# Changing a Helical Minibinder against a STAS Domain

The starting design was a 64-residue minibinder that laid two helices against a largely helical face of its target, a STAS domain-containing protein from Actinomycetota. All structures and binding outcomes here are computed estimates, and none was measured.

Target sequence: MSLRVSTQEIGRHLVLAFDGALDLSSLPRFSDALTKHLRPSMSAVLDLDGITVLDDAAVGILLGVAARRRDAGDPLAVVCTNPDIIDRLRRMGVGAGVPIVSSVLDIASP

Starting design: SLGVVKRMFDDLQYYLKYYREIAKNNGDDDEDAEEELEALAERLTRAILAVRDRLRERERERER

Predicted starting complex, target first:
Amino acid sequence: MSLRVSTQEIGRHLVLAFDGALDLSSLPRFSDALTKHLRPSMSAVLDLDGITVLDDAAVGILLGVAARRRDAGDPLAVVCTNPDIIDRLRRMGVGAGVPIVSSVLDIASP
Amino acid sequence: SLGVVKRMFDDLQYYLKYYREIAKNNGDDDEDAEEELEALAERLTRAILAVRDRLRERERERER
Repeated sequence: MSLRVSTQEIGRHLVLAFDGALDLSSLPRFSDALTKHLRPSMSAVLDLDGITVLDDAAVGILLGVAARRRDAGDPLAVVCTNPDIIDRLRRMGVGAGVPIVSSVLDIASP
Repeated sequence: SLGVVKRMFDDLQYYLKYYREIAKNNGDDDEDAEEELEALAERLTRAILAVRDRLRERERERER
């Protein structure tokens, strides 16, 4: 098991944090975690600061979930400070409608 | 386990819709952009199918 998932509520935001690798072997766990924790009518943040490997398929899943939530009016943001991971996210389209920020505090602050 | 695969394919479809919207808004909806999108879709589809095959293999091992 190379992916760990945790949740926290900070303010009115659900923070769903992932640590480890988002690759083909962890993709089902990633998808299940998104389904399990992300509910309608809530603000959510995916914290990817603990991610060291990011497969394009995981980004595709992430963006598909984000797009569905955007259509429903339930925005999703990403926390990440690793420049290699950020570059991969941006190449796949993250940042143009799914903001990437440096810290949960940048989103969850009053 | 087949439920998670269906969800991943559903998510992929939404991603491709989103990708097209971004390309259109940037003025990048020409033939080269569509070819790139089709190549991406094929690559991600193959990845999800590989995950499905691994899940089915593990399920068969657990049943035996």

In the binder's first helix, Val4 and Met8 covered the target's Leu27, Pro28 and Ile61, while Tyr14, Tyr15 and Tyr18 lay along its Gly60 to Arg68 stretch. The binder's Arg7, Asp11 and Lys17 formed salt bridges with the target's Asp32, Arg68 and Asp71, respectively. The second helix contributed Leu40, Arg43, Leu44 and Val51.

Each variant was made from the current lead, the best design up to that point. All changes refer to binder positions.

## 1. R7A

With R7A, the starting design was predicted to be matched as a binder. Arg7, in the first helix, had paired with the target's Asp32 and hydrogen-bonded to its Thr35, whereas alanine only grazed the surface. These polar contacts apparently added little, perhaps because water competes for them. Arg7 was retained.

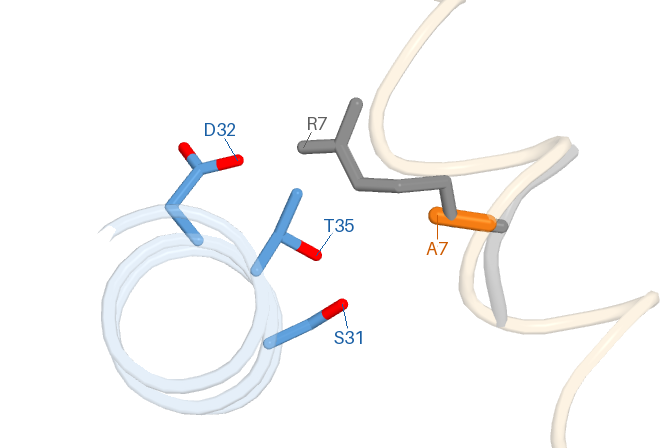
R7A beside the target's Ser31, Asp32 and Thr35, with the old side chain gray, the new one orange and target residues blue. In every panel, a dashed line is a polar contact in that particular model; only those that persist from model to model count as bonds in the text.

## 2. L44F, A47S and V51G

There was reason to expect that L44F, A47S and V51G together made binding much weaker. No reliable pose emerged. In the second helix, Leu44 had rested on the target's Asp56 and Ala57, Ala47 had skimmed its Leu24, and Val51 had covered its Leu24, Leu27 and Pro28. Crowding by phenylalanine or the loss of valine's nonpolar cover could each have contributed.

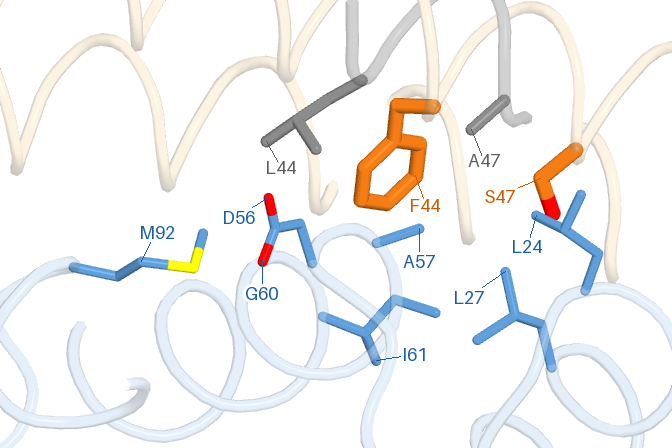
L44F and A47S near the target's Leu24, Asp56 and Ala57.

## 3. D11S and L44I

Against the current lead, D11S with L44I likely lost on binding. Ser11 still touched the target's Ile61 but lacked the charge to form a salt bridge with its Arg68. Ile44 kept leucine's partners, the target's Asp56 and Ala57. The missing bridge was a plausible cause, though neither change was isolated.

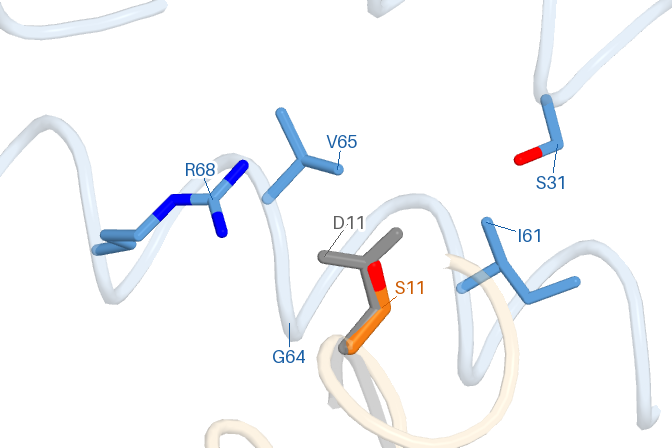
D11S near the target's Ile61 and Arg68.

## 4. Y15A and Y19I

Bearing Y15A and Y19I, the binder was predicted to bind more strongly. Ala15 gave up tyrosine's contact and backbone hydrogen bond with the target's Met92 but stayed against its Gly60 and Leu63. One turn along, Ile19 reached that same leucine, where Tyr19 had only brushed the methionine. The smaller nonpolar pair may have let the helix settle more snugly. This variant became the lead.

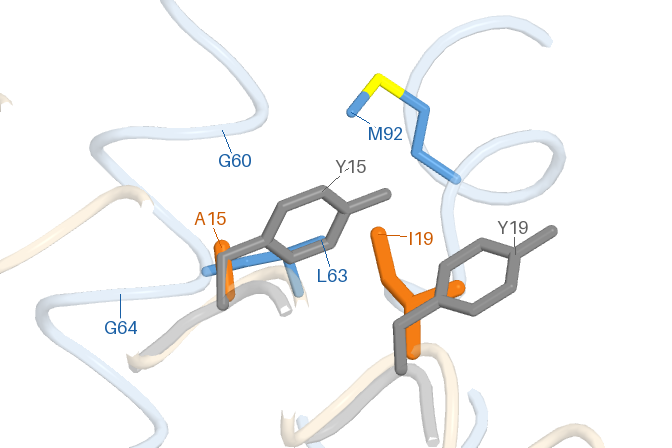
Y15A and Y19I beside the target's Gly60, Leu63 and Met92.

## 5. L44Q

For the binder carrying L44Q, predicted association was strongly disfavored relative to the current lead. Leu44 had lain against the target's Asp56 and Ala57, and glutamine hydrogen-bonded to the backbone of both. In this setting, those bonds may not have repaid the cost of stripping water from an amide. The change was dropped.

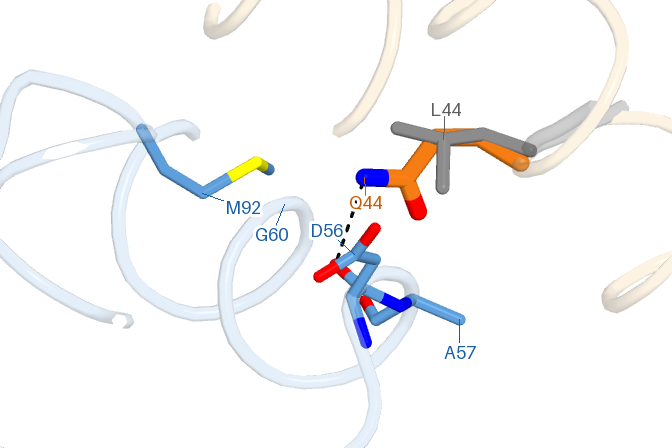
L44Q beside the target's Asp56 and Ala57.

## 6. L12I

With L12I, the current lead was outperformed in predicted binding. Leu12 had made no lasting contact, but isoleucine met the target's Gly60 and Ile61. Branching nearer the backbone probably put its bulk over the shallow surface left by the glycine. The binder's Tyr14 also gained a hydrogen bond to the target's Asp71. L12I was carried forward.

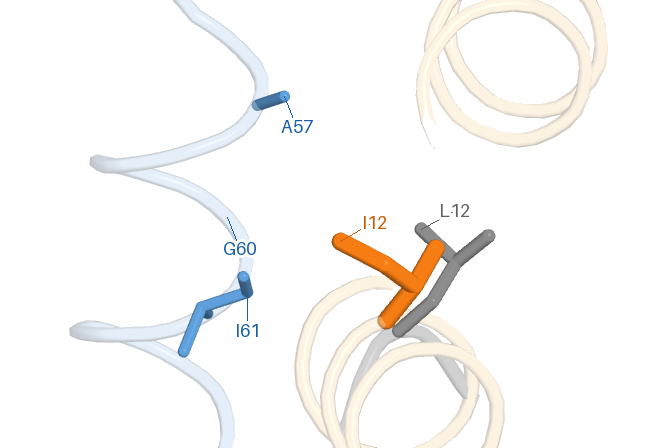
L12I near the target's Ala57, Gly60 and Ile61.

## 7. Y18F, I19W and A47F

Together, Y18F, I19W and A47F were expected to weaken binding greatly. The model found no dependable pose. Phenylalanine removed the hydroxyl of Tyr18, a residue that had hydrogen-bonded to the target's Arg70 and Gly97 backbone. The other changes put large rings near the target's Leu63 and Ala57, where there may have been too little room.

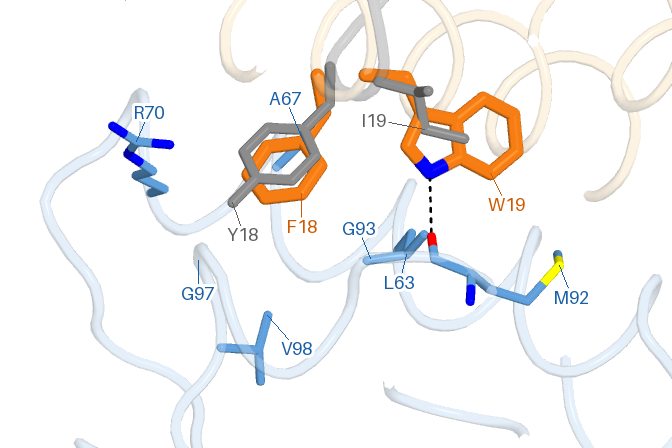
Y18F and I19W near the target's Leu63, Arg70 and Gly97.

## 8. M8A

Against the current lead, M8A likely lost on binding by a wide margin. Met8 had spanned the target's Leu27, Ser31 and Ile61, and with alanine the binder could not be placed with confidence. As the only change, it suggested that methionine's long, flexible, nonpolar side chain anchored the first helix between two target helices.

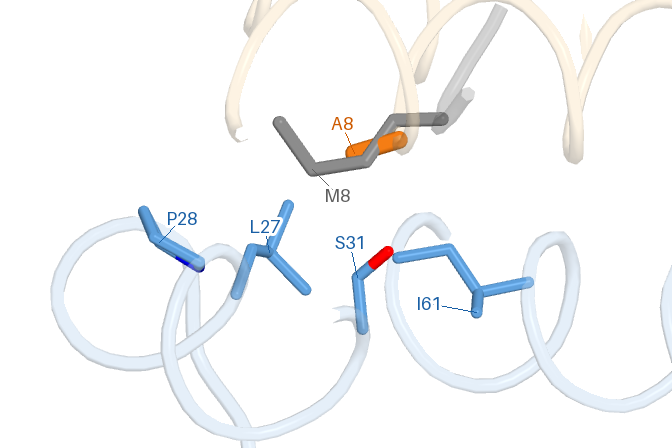
M8A among the target's Leu27, Pro28, Ser31 and Ile61.

## 9. I22R

Bearing I22R, the binder was predicted to bind with essentially unchanged strength. Ile22 had no consistent partner. Arginine reached the target's Ala96 but also brought a positive charge near its Arg70, so a small gain and a small repulsion may have cancelled. The lead kept Ile22.

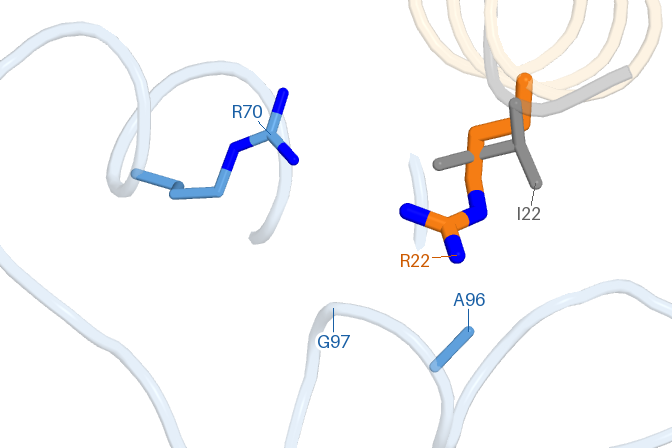
I22R near the target's Arg70, Ala96 and Gly97.

## 10. A15F, I19Q and V51M

For the binder carrying A15F, I19Q and V51M, modelled association was heavily disfavored. Phe15 added bulk without finding new partners. Gln19 exchanged packing on the target's Leu63 for a hydrogen bond to its Met92 backbone, and the binder's Tyr18 also left that leucine. Met51 lost the target's Leu27. Poorer cover of both leucines was a plausible explanation.

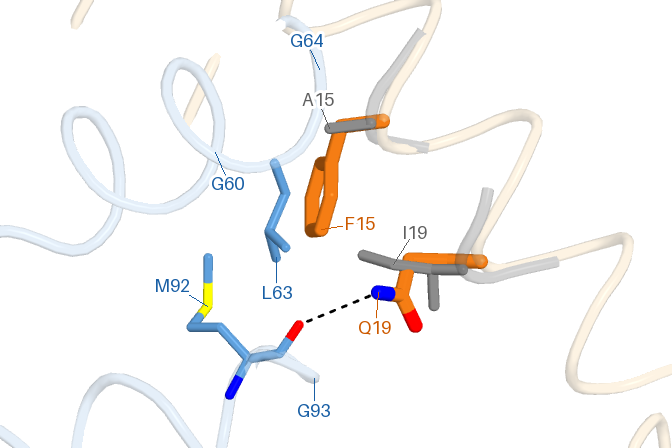
A15F and I19Q beside the target's Gly60, Leu63 and Met92.

## 11. I12P and L44I

With I12P and L44I, the current lead was predicted to remain much the better binder. The variant had no convincing pose. Proline lacks the backbone hydrogen that a helix needs, so it probably distorted the segment facing the target's Gly60 and Ile61. A contribution from Ile44, near the target's Asp56 and Ala57, could not be excluded.

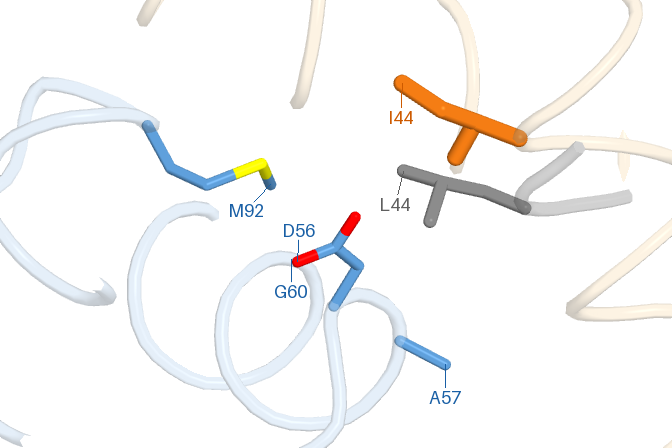
L44I near the target's Asp56 and Ala57, with the variant laid onto the earlier design's pose.

## 12. D10S, D11N and Y18D

There was reason to expect that D10S, D11N and Y18D made binding far weaker. Ser10 and Asn11 hydrogen-bonded to the target's Arg68, but the salt bridge from Asp11 was gone. Asp18 paired with the target's Arg70 while losing tyrosine's contacts with its Leu63 and Gly97. The new polar contacts apparently could not replace the charge and ring removed.

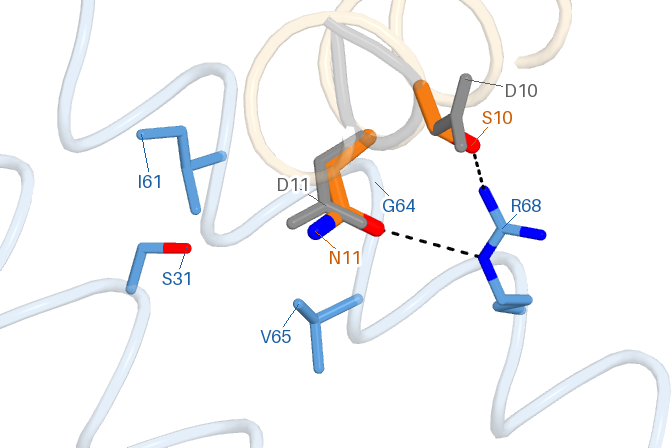
D11N and D10S near the target's Ile61 and Arg68.

## 13. A41Y, L44Q and A47G

Against the current lead, A41Y, L44Q and A47G together likely won on binding. Position 41 had no steady target contact before or after, and Gly47 only skimmed the target's Leu24. Gln44 packed against the target's Asp56 and Ala57 and hydrogen-bonded to the aspartate's backbone. The binder's Leu40 also reached that aspartate, while its Ile12 left the target's Ile61.

L44Q alone had fared badly in an earlier lead, so its effect seemed to depend on its neighbors. The second helix may have shifted to suit it, but the contacts did not settle the cause. All three changes were carried forward.

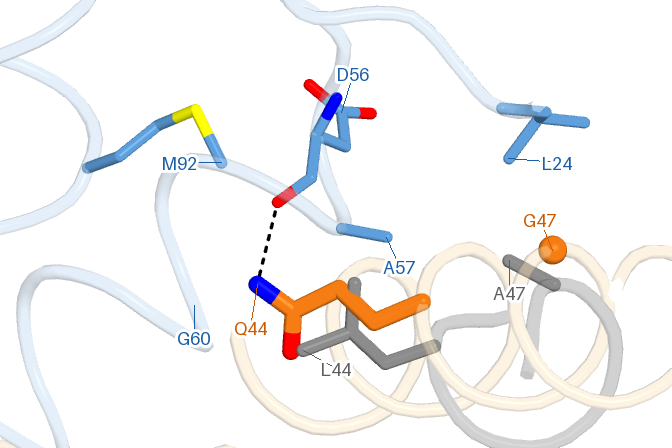
L44Q and A47G near the target's Leu24, Asp56 and Ala57.

## 14. D28L and E38R

Bearing D28L and E38R, the binder was predicted to bind less strongly. Neither position 28, in the connecting loop, nor position 38, in the second helix, engaged the target before or after. The contacts therefore offered no explanation, although removing acidic residues might have affected the binder's fold or overall charge.

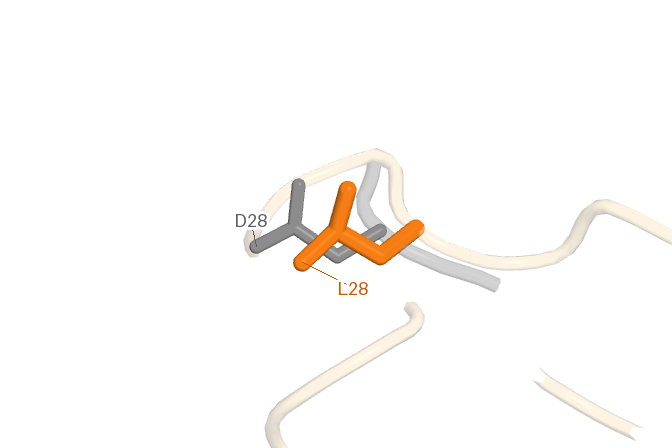
D28L, with no target residue close enough to be drawn.

## 15. D32E

For the binder carrying D32E, predicted association was on par with the current lead. This second-helix position kept its charge and stayed clear of the target. Elsewhere, the target's Arg70 traded a salt bridge with the binder's Glu21 for a hydrogen bond with its Tyr18, apparently at little cost. The lead was unchanged.

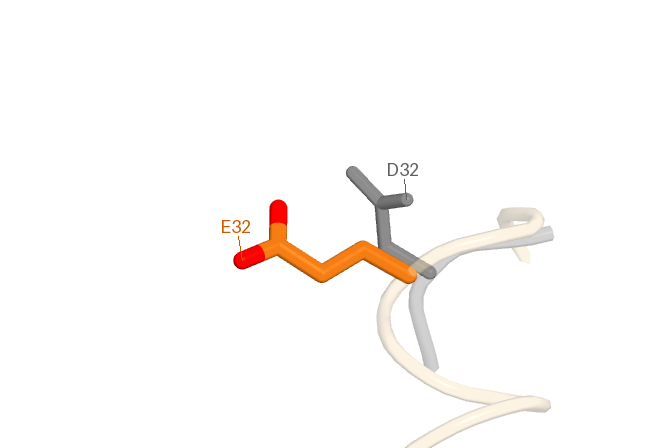
The binder's D32E, with no target residue near enough to show.

## 16. I19V and V51M

With I19V and V51M, the current lead remained far ahead in predicted binding. The shorter Val19 scarcely reached the target's Leu63. Met51 kept the target's Leu24 but lost its Leu27 and Pro28, and the binder's Glu21 and Arg43 lost their salt bridges. As in variant 10, compact branched side chains may have fitted these patches best at their original sizes.

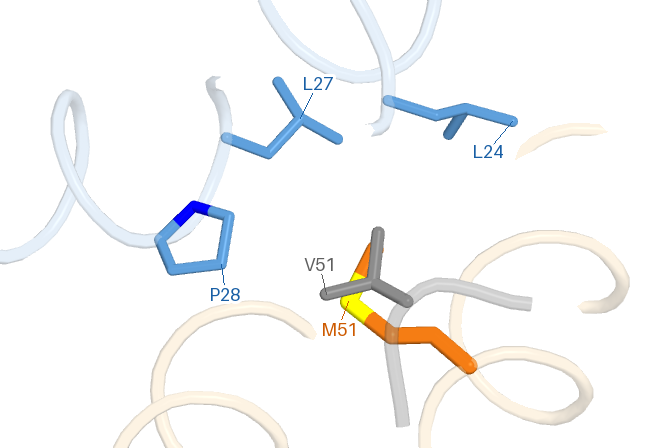
V51M beside the target's Leu24, Leu27 and Pro28.

## 17. D11G and E21L

D11G with E21L was expected to make binding much weaker. No trustworthy pose was found. The changes removed the acids paired with the target's Arg68 and Arg70, and glycine may also have loosened the first helix. Since variant 15 had tolerated losing the Glu21 bridge, position 11 was the likelier cause, though it was not isolated.

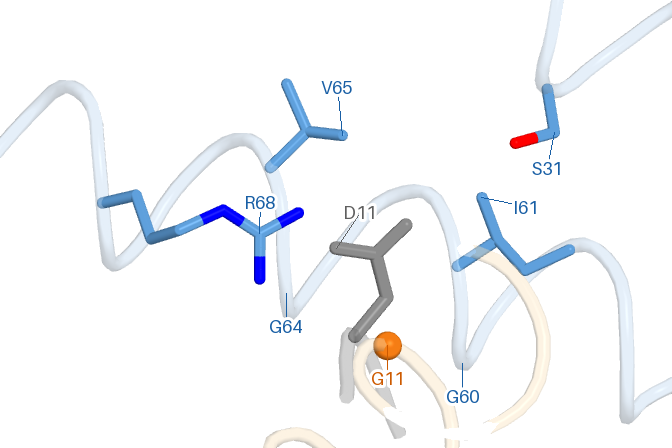
D11G near the target's Ile61, Gly64 and Arg68.

## 18. R7K and Y14N

Against the current lead, R7K with Y14N likely lost on binding. Lys7 still touched the target's Thr35 but made none of arginine's polar contacts. Asn14 met only the target's Gly64, whereas tyrosine had covered its Ala67 and Arg68 and hydrogen-bonded to its Asp71. The earlier tolerance of R7A pointed tentatively to the lost ring.

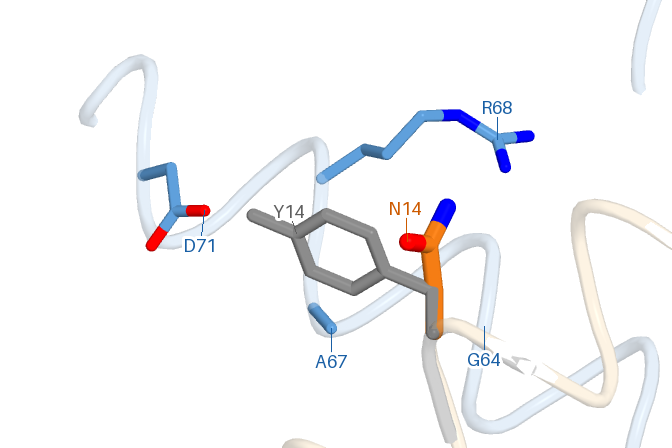
Y14N near the target's Gly64, Ala67, Arg68 and Asp71.

## 19. N25E and D32E

Bearing N25E and D32E, the binder was predicted to bind about as strongly as before. Neither position engaged the target, so the added charge probably faced solvent. The target's Arg70 again switched from the binder's Glu21 to its Tyr18. Neither change was kept.

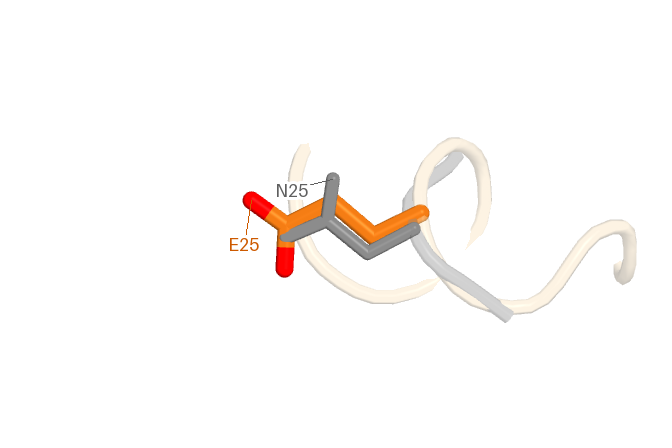
N25E, with no target residue within drawing range.

## The resulting design

Variant 13 was the best overall, combining L12I, Y15A, Y19I, A41Y, L44Q and A47G. Its interface was modelled with confidence, and its predicted binding was far better than that of the starting design.

Final sequence: SLGVVKRMFDDIQYALKYIREIAKNNGDDDEDAEEELEALYERQTRGILAVRDRLRERERERER

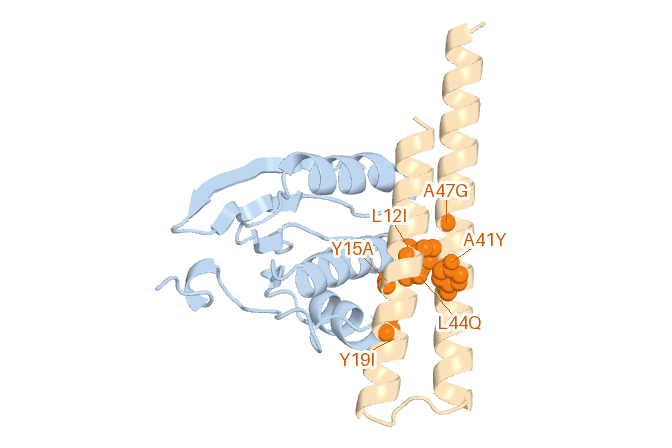
The final complex, with the target pale blue, the binder pale orange and side chains that differ from the start as orange spheres.

## What the predictions favored

The predictions favored closely fitted nonpolar side chains. The clearest cases were the binder's long Met8 between the target's Leu27 and Ile61, and its branched Ile12 over the target's Gly60. Combined changes also supported a small Ala15 with Ile19 at the target's Leu63, and Val51 on its Leu24, Leu27 and Pro28.

Around the target's Ala67, Arg68 and Arg70, the favored binder kept an acid at position 11 and tyrosines at 14 and 18, although none was changed alone. Its Arg7, Ile22 and Asp32 tolerated the replacements tried. At position 44, glutamine was favored only in the design that also carried Ile12, Tyr41 and Gly47.

The predictions argued against shortening Met8 and, less directly, against proline or glycine in the contact stretch of the first helix, large rings at positions 15, 19, 44 and 47, and methionine at 51. Above all, they cautioned against giving up fitted nonpolar contact merely to gain a hydrogen bond.